# A nanobody against a Hyphomicrobiales DUF1491 protein

The target is a DUF1491 family protein from Hyphomicrobiales, and the sequence used here may cover just one domain of it. The binder is a 118-residue nanobody (VHH).

Target sequence: MRITSELFVSQLMRRVFNDGGFAAVERKGAESAGAIYIVTRDRLGQVTLYAPAFQSLVEESGTRAFVREAQTEEVEFRARFEREARFDPDFWLVEIETSEPEKYLEILEA

Starting nanobody: QVQLQESGGGLVQAGGSLRLSCAASGSISETDVLGWYRQAPGKEREFVAAIPFETLTIYADSVKGRFTISRDNAKNTVYLQMNSLKPEDTAVYYCAVLIGRSGRNYYWGQGTQVTVSS

Predicted structure:
Amino acid sequence: MRITSELFVSQLMRRVFNDGGFAAVERKGAESAGAIYIVTRDRLGQVTLYAPAFQSLVEESGTRAFVREAQTEEVEFRARFEREARFDPDFWLVEIETSEPEKYLEILEA
Amino acid sequence: QVQLQESGGGLVQAGGSLRLSCAASGSISETDVLGWYRQAPGKEREFVAAIPFETLTIYADSVKGRFTISRDNAKNTVYLQMNSLKPEDTAVYYCAVLIGRSGRNYYWGQGTQVTVSS
């Protein structure tokens, strides 16, 4: 049985903080099963989004896996999620500060 | 623009308690991360506790069960209740806040000394 979205986010943030990094919840989603989007930002303001892999959206597998999307600019990123919120109000948006997102996330190749 | 003012540090015997306060001037939103860090002489600064949003609390393993972080949004204040203090808790404690939805604007207090004698 998969852990709740809130517990996943809490555990992720704890690992990041304990490694000396930083993490923030930019948008809180549904506690039990809200889709979880992870974002990282580089020093030039480019945004990398880690979106839920299709399997993680449709199955009760014990693993949450992510697909890395192409980098975008902050303005474009924000516009995407303003639109997304109109269709799915329950998603989580979590920023983690790391140069090694694969340390914290299971990332599938496209 | 956030200014942080810490208080509540001091000298205490092992097993004792202290409550640290950090008052923030300026606007702090529900999504801003509030936390405490500490630095002992000769060591790197380390994470102690955080409230990343609303009522979610996160603690370093070394303080879990002994320390409690809380916030009072009406007073723009974050607290750290420290119980069962040990000499290894001796450090300068810093309040920190991250402001901004997509930015990383870190603000740090000046620090408050906590000294735990054996």

The site spans helices and strands. Its helical part includes target Glu6, Ser10, Met13, Arg14 and Phe17. The strands supply Phe22 through Glu26, Trp92, Glu95 and Glu97, and Lys28 lies in a loop. Residues are numbered sequentially along each chain, not by an antibody scheme.

Every structure and binding outcome here is a computed prediction, not a measurement. Each design is made from the best one so far, called the reference, and compared with it. The starting nanobody is the first reference.

## CDR3 and CDR2 along the target's strands

Leu98→Asp is predicted to leave the nanobody about as potent a binder as the reference. Leu98, in CDR3, rests against target Phe22, while aspartate only grazes Phe22, Ala23 and Ala24. A carboxylate is a poor partner for these nonpolar residues, so the leucine contact seems to contribute little. The mutation is not kept.

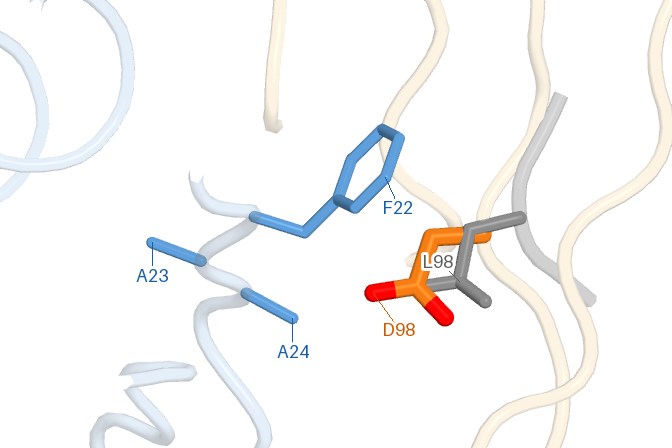
Leu98→Asp beside target Phe22, Ala23 and Ala24, with the old side chain gray, the new one orange and target residues blue. Here and below, any dashes link polar atoms that lie close in one sampled model; the text goes by what most predictions agree on, which may be fewer bonds.

For Phe53→Asn, the predicted change in binding is a decrease. This CDR2 phenylalanine lies against target Val25, Lys28 and Trp92. Asparagine keeps only a light touch on Val25 and Lys28, although binder Ile58 picks up target Ser10. A small amide probably cannot replace the ring's broad nonpolar surface, and Phe53 stays.

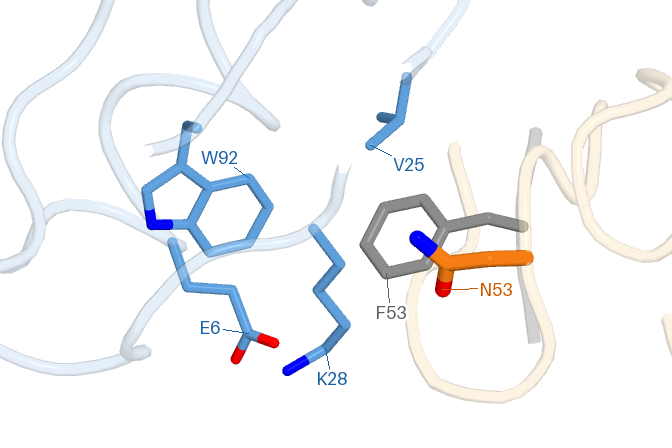
Phe53→Asn with target Glu6, Val25, Lys28 and Trp92.

In the Tyr106→Gly design, modelled recognition of the target is essentially intact. Tyr106, in CDR3, contacts target Phe22 and hydrogen-bonds to Glu97, whereas glycine makes no lasting contact. Both interactions look useful in the structure yet appear dispensable. The reference is unchanged.

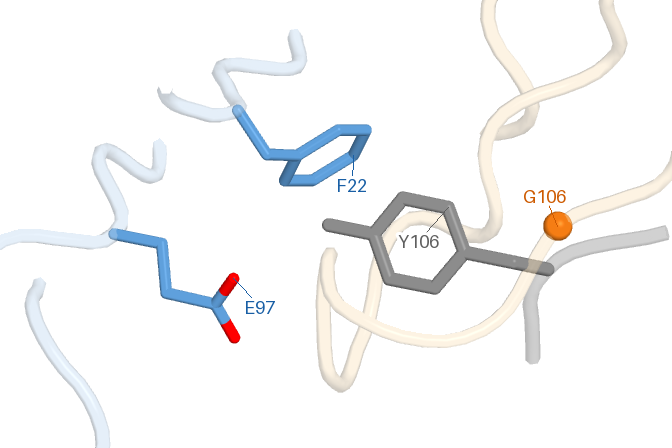
Tyr106→Gly with target Phe22 and Glu97.

Glu54→Ser is expected to make the binder neither more nor less potent. Neither side chain holds a consistent contact from this CDR2 position, which likely explains why removing the charge matters little. Binder Trp108 gains a contact with target Phe22 without evident benefit, and Glu54 is retained.

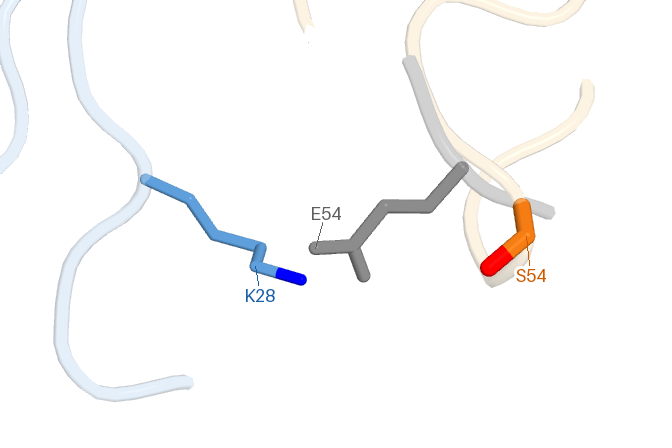
Glu54→Ser near target Lys28.

## Around target Met13, Phe17 and Phe22

Pro52→Arg brings a large decrease in predicted binding. Pro52, in CDR2, sits against target Met13. With arginine the complex cannot be placed reliably, so there are no new contacts to interpret. A long, charged side chain may be hard to accommodate where a compact ring meets a nonpolar surface. Proline stays.

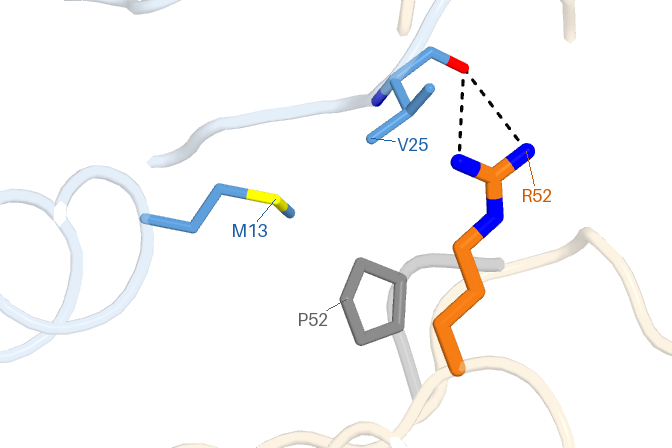
Pro52→Arg with target Met13 and Val25.

With Tyr106→Trp, computed recognition is about the same. Tryptophan keeps the contact with target Phe22 but lacks the hydrogen bond to Glu97, and binder Phe53 loses touch with target Trp92. The larger ring offers no apparent advantage and is not adopted.

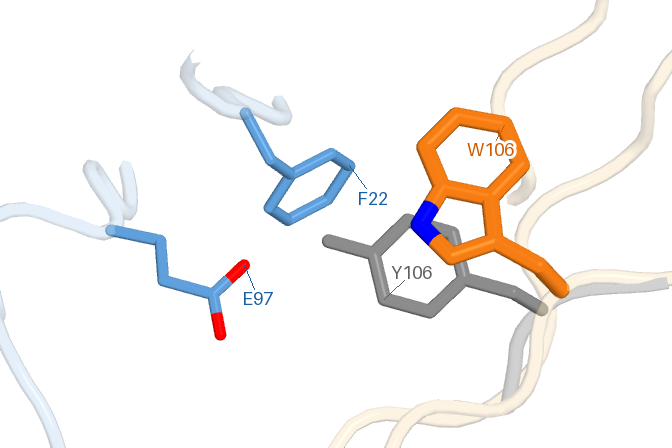
Tyr106→Trp with target Phe22 and Glu97.

Ile58→Phe is predicted to make the binder less potent than the reference. Ile58, in CDR2, nestles against Met13, Arg14 and Phe17 on the target's helix. The phenylalanine design yields no dependable binding pose, so the cause is uncertain. Both residues are hydrophobic, which suggests that size or shape matters here. Ile58 remains.

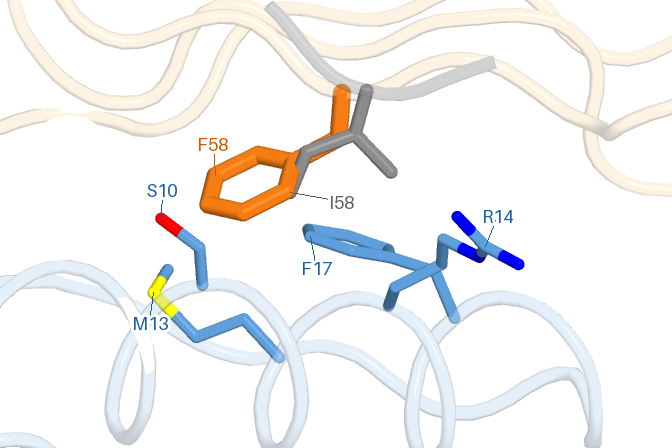
Ile58→Phe with target Ser10, Met13, Arg14 and Phe17.

For Val33→Thr, the computed change in binding is an increase. Val33, in CDR1, leans on target Ala24. Threonine has a similar shape, with a hydroxyl replacing one methyl, and only brushes Phe17, Ala23, Ala24 and Val25. Binder Pro52 gains target Val25, while the Leu56 contact with target Ser10 and the Tyr106 hydrogen bond to target Glu97 disappear. A subtle reseating of the nanobody may be responsible, but the contacts do not clearly explain the gain. This design becomes the reference.

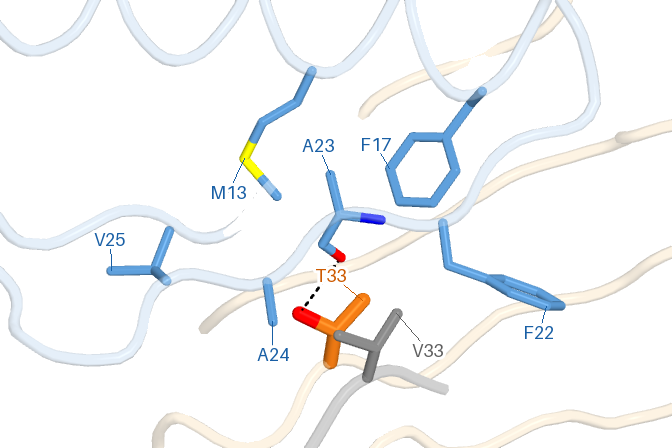
Val33→Thr with target Met13, Phe17 and Phe22 through Val25.

In the Tyr106→Met design, predicted recognition is intact. Methionine lies against target Phe22 just as tyrosine does in the new reference. Since glycine and tryptophan are also tolerated, position 106 appears to ask little of its side chain. Tyrosine is left in place.

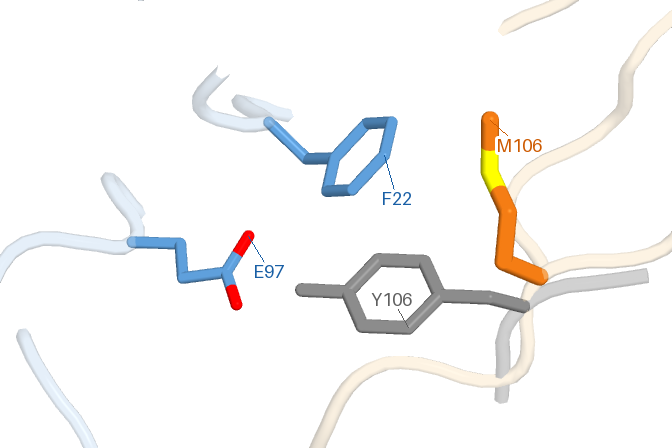
Tyr106→Met with target Phe22 and Glu97.

## CDR3 near the charged residues, and CDR1

Ser102→Glu should leave potency about equal to the reference, according to the prediction. Both side chains at this CDR3 position only skim target Glu74 and Arg78, whose opposite charges may offer glutamate no net reward. Binder Tyr59 gains a backbone hydrogen bond to target Arg14, and Tyr106 regains its bond to target Glu97. The mutation is not carried forward.

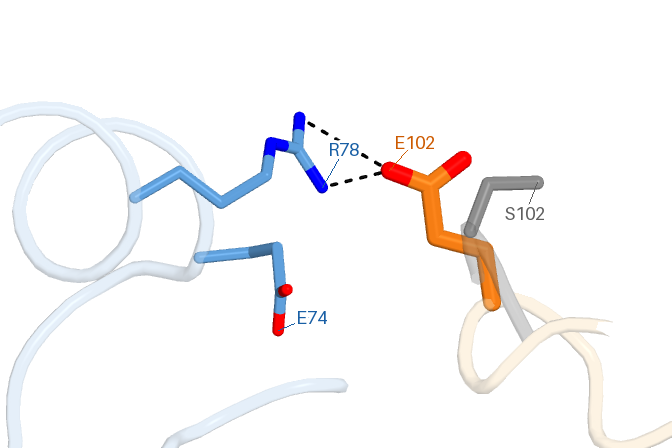
Ser102→Glu with target Glu74 and Arg78, with the old binder laid onto the new pose.

Ser102→Asn produces no clear change in predicted binding. The residue's faint contacts shift from target Glu74 and Arg78 to Arg41 and Glu95, and binder Arg104 loses its salt bridge with target Glu97. Position 102 seems peripheral with every side chain tried, and serine stays.

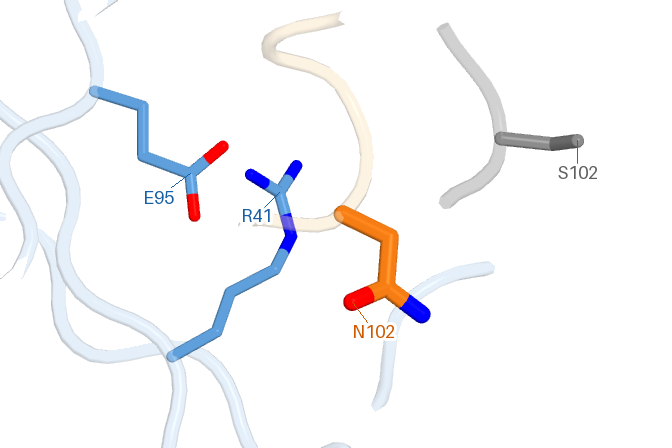
Ser102→Asn with target Arg41 and Glu95, with the old binder laid onto the new pose.

In the Thr33→Tyr design, modelled recognition is poorer. Tyrosine presses against target Phe17 and Phe22, where threonine makes only glancing contacts, and binder Tyr106 recovers its hydrogen bond to target Glu97. However, binder Pro52 loses target Val25. The bulky ring may disturb how the neighboring CDR2 sits, outweighing its own added packing. Thr33 is retained.

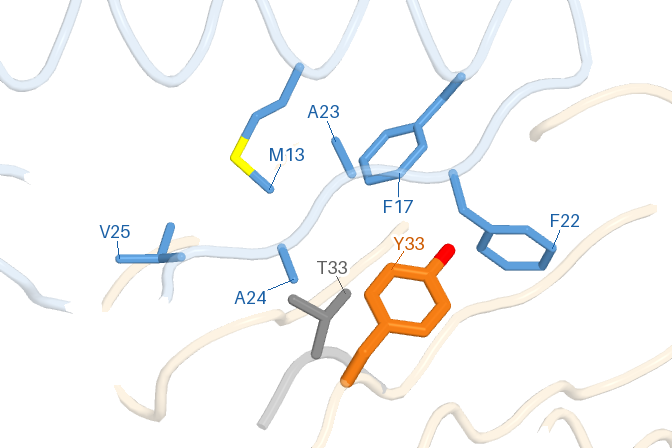
Thr33→Tyr with target Met13, Phe17 and Phe22 through Val25.

Arg101→Gly is predicted to make the binder more potent than the reference. Arg101, in CDR3, lies against target Glu26. With that side chain gone, the backbones of Gly101 and Gly103 hydrogen-bond to target Glu95, and binder Leu98 reaches target Phe17. Glycine's small size and conformational freedom plausibly let the loop settle where its main chain can meet the carboxylate. This design, carrying Val33→Thr/Arg101→Gly, becomes the reference.

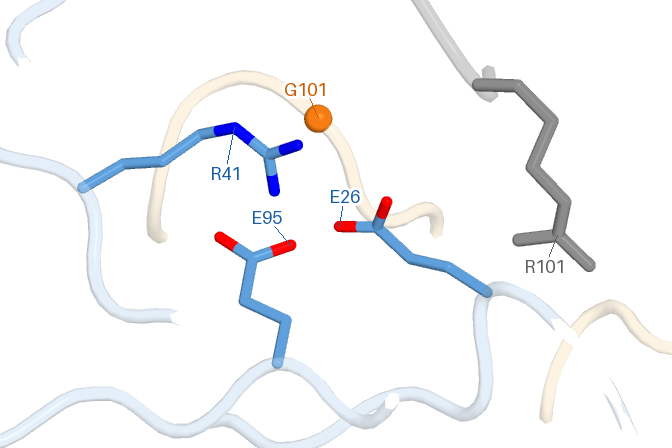
Arg101→Gly with target Glu26, Arg41 and Glu95, with the old binder laid onto the new pose.

## The CDR2 patch and the CDR3 loop

On this reference, Phe53→Asn gives a large decrease in computed binding. Phe53 now touches target Glu6 as well as Val25, Lys28 and Trp92, while asparagine again only grazes Val25 and Lys28. The backbone bond from binder Gly103 to target Glu95 also disappears. The ring may therefore help position the nanobody as a whole, and it stays.

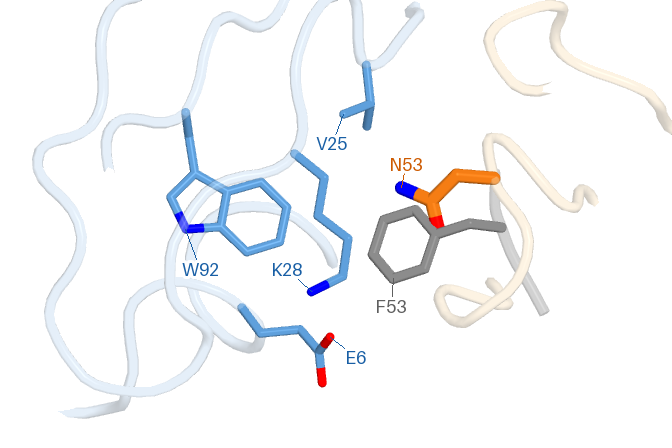
Phe53→Asn with target Glu6, Val25, Lys28 and Trp92.

With Gly103→Val, predicted recognition is essentially intact. Valine trades this CDR3 glycine's backbone bond to target Glu95 for packing against Phe22, Ala23, Glu95 and Glu97. Binder Ile58 gains target Ser10, and Trp108 gains target Phe22. Meanwhile Gly101 loses its bond to Glu95, Leu98 leaves Phe17, and Arg104 no longer packs against Glu97. The gains and losses seem to balance, and the reference stands.

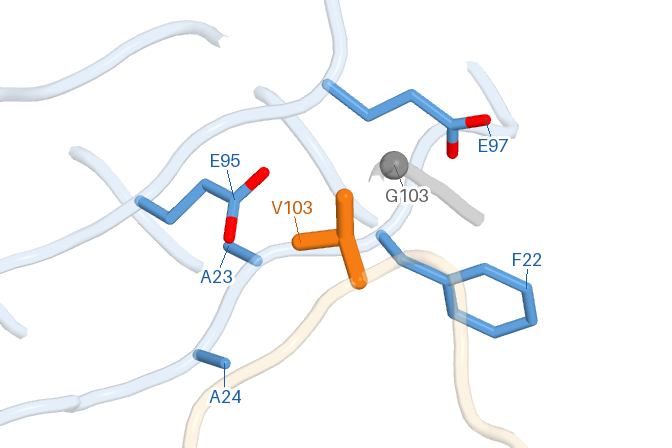
Gly103→Val with target Phe22, Ala23, Ala24, Glu95 and Glu97, with the old binder laid onto the new pose.

Pro52→Val is expected to make the binder less potent. Proline fits against target Met13 and Val25, which valine only just reaches. Binder Arg104 gains a salt bridge with target Glu95, but Gly103 loses its bond to that residue. Because valine is also small and nonpolar, proline's ring shape or its restraint on the CDR2 backbone probably matters. Pro52 is kept.

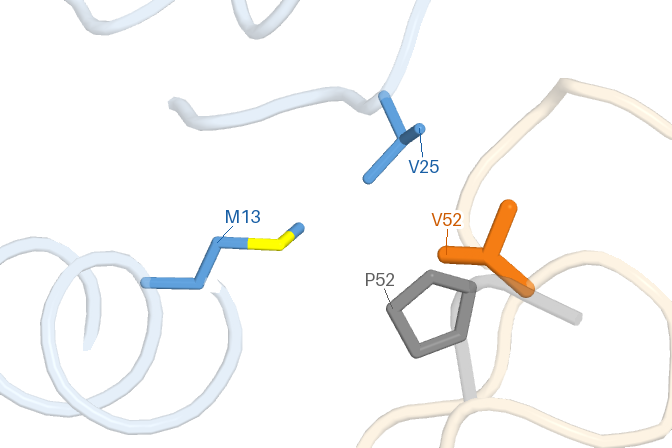
Pro52→Val with target Met13 and Val25.

For Arg104→Lys, the predicted change in binding is negligible. Both CDR3 side chains lie along target Phe22 and Glu97 and form a salt bridge with Glu97. Either long, positively charged residue appears to serve, and arginine remains.

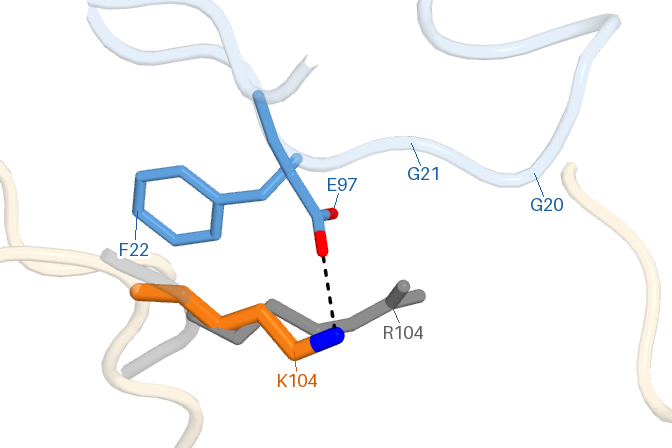
Arg104→Lys with target Gly20, Gly21, Phe22 and Glu97.

In the Leu56→Glu design, computed recognition is much poorer. In the reference, this CDR2 leucine rests on target Glu6 and Ser10. Glutamate gives up that packing and puts a negative charge near Glu6, so repulsion is a likely contributor. Binder Pro52 also loses target Val25, and a new salt bridge from binder Glu54 to target Lys28 does not compensate. Leu56 stays.

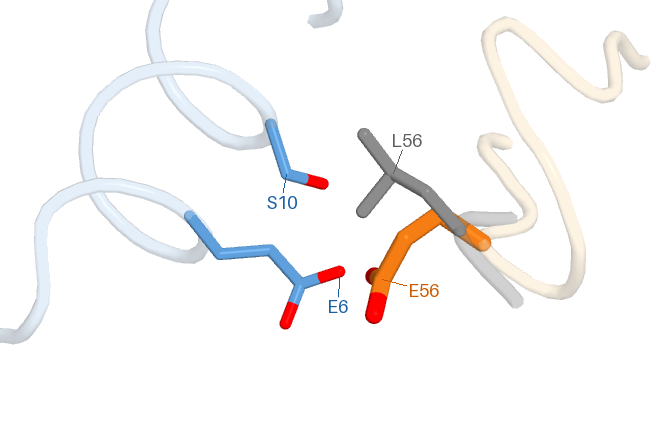
Leu56→Glu with target Glu6 and Ser10.

Phe53→Gly is predicted to make the binder far less potent than the reference. Glycine retains none of the ring's contacts with target Glu6, Val25, Lys28 and Trp92. Binder Leu98 loses target Phe17, and Gly103 loses target Glu95. Thr33 gains a hydrogen bond to the backbone of target Ala23, and Arg104 a salt bridge with Glu95, but these apparently cannot replace the aromatic packing. Phe53 is retained.

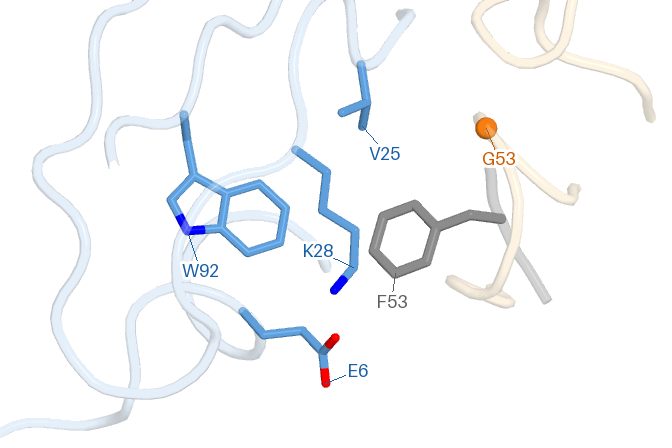
Phe53→Gly with target Glu6, Val25, Lys28 and Trp92.

## What the target wants from a binder

The best design overall is Val33→Thr/Arg101→Gly. It is predicted to bind far better than the starting nanobody, with moderate confidence in the modelled interface.

Final sequence: QVQLQESGGGLVQAGGSLRLSCAASGSISETDTLGWYRQAPGKEREFVAAIPFETLTIYADSVKGRFTISRDNAKNTVYLQMNSLKPEDTAVYYCAVLIGGSGRNYYWGQGTQVTVSS

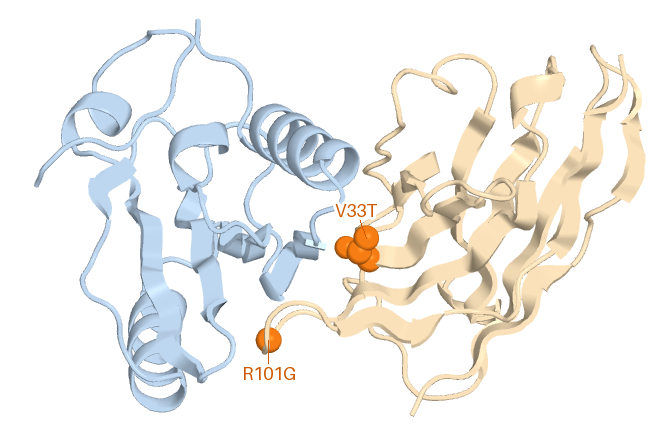
The whole final complex, with the target pale blue, the binder pale orange and side chains that differ from the start as orange spheres.

The predictions favor a closely fitted, nonpolar CDR2. It needs a broad ring at 53 against target Val25, Lys28 and Trp92, and proline at 52 against Met13 and Val25. Leucine suits 56, beside target Glu6 and Ser10, and isoleucine suits 58, against Met13, Arg14 and Phe17. Binder Phe47 and Ala50 also contact target Phe17, and Asp61 forms a salt bridge with target Arg14, though these positions are untested.

Elsewhere the predictions favor small residues: threonine at 33, and glycine at 101, where the CDR3 backbone meets target Glu95. Arginine and lysine serve equally at 104, opposite target Glu97. Positions 54, 98, 102, 103 and 106 tolerate the substitutions tried, without a predicted gain.

The changes to avoid, on these predictions, are a small residue at 53, arginine or valine at 52, an acidic residue at 56 beside target Glu6, and aromatic bulk at 33 or 58.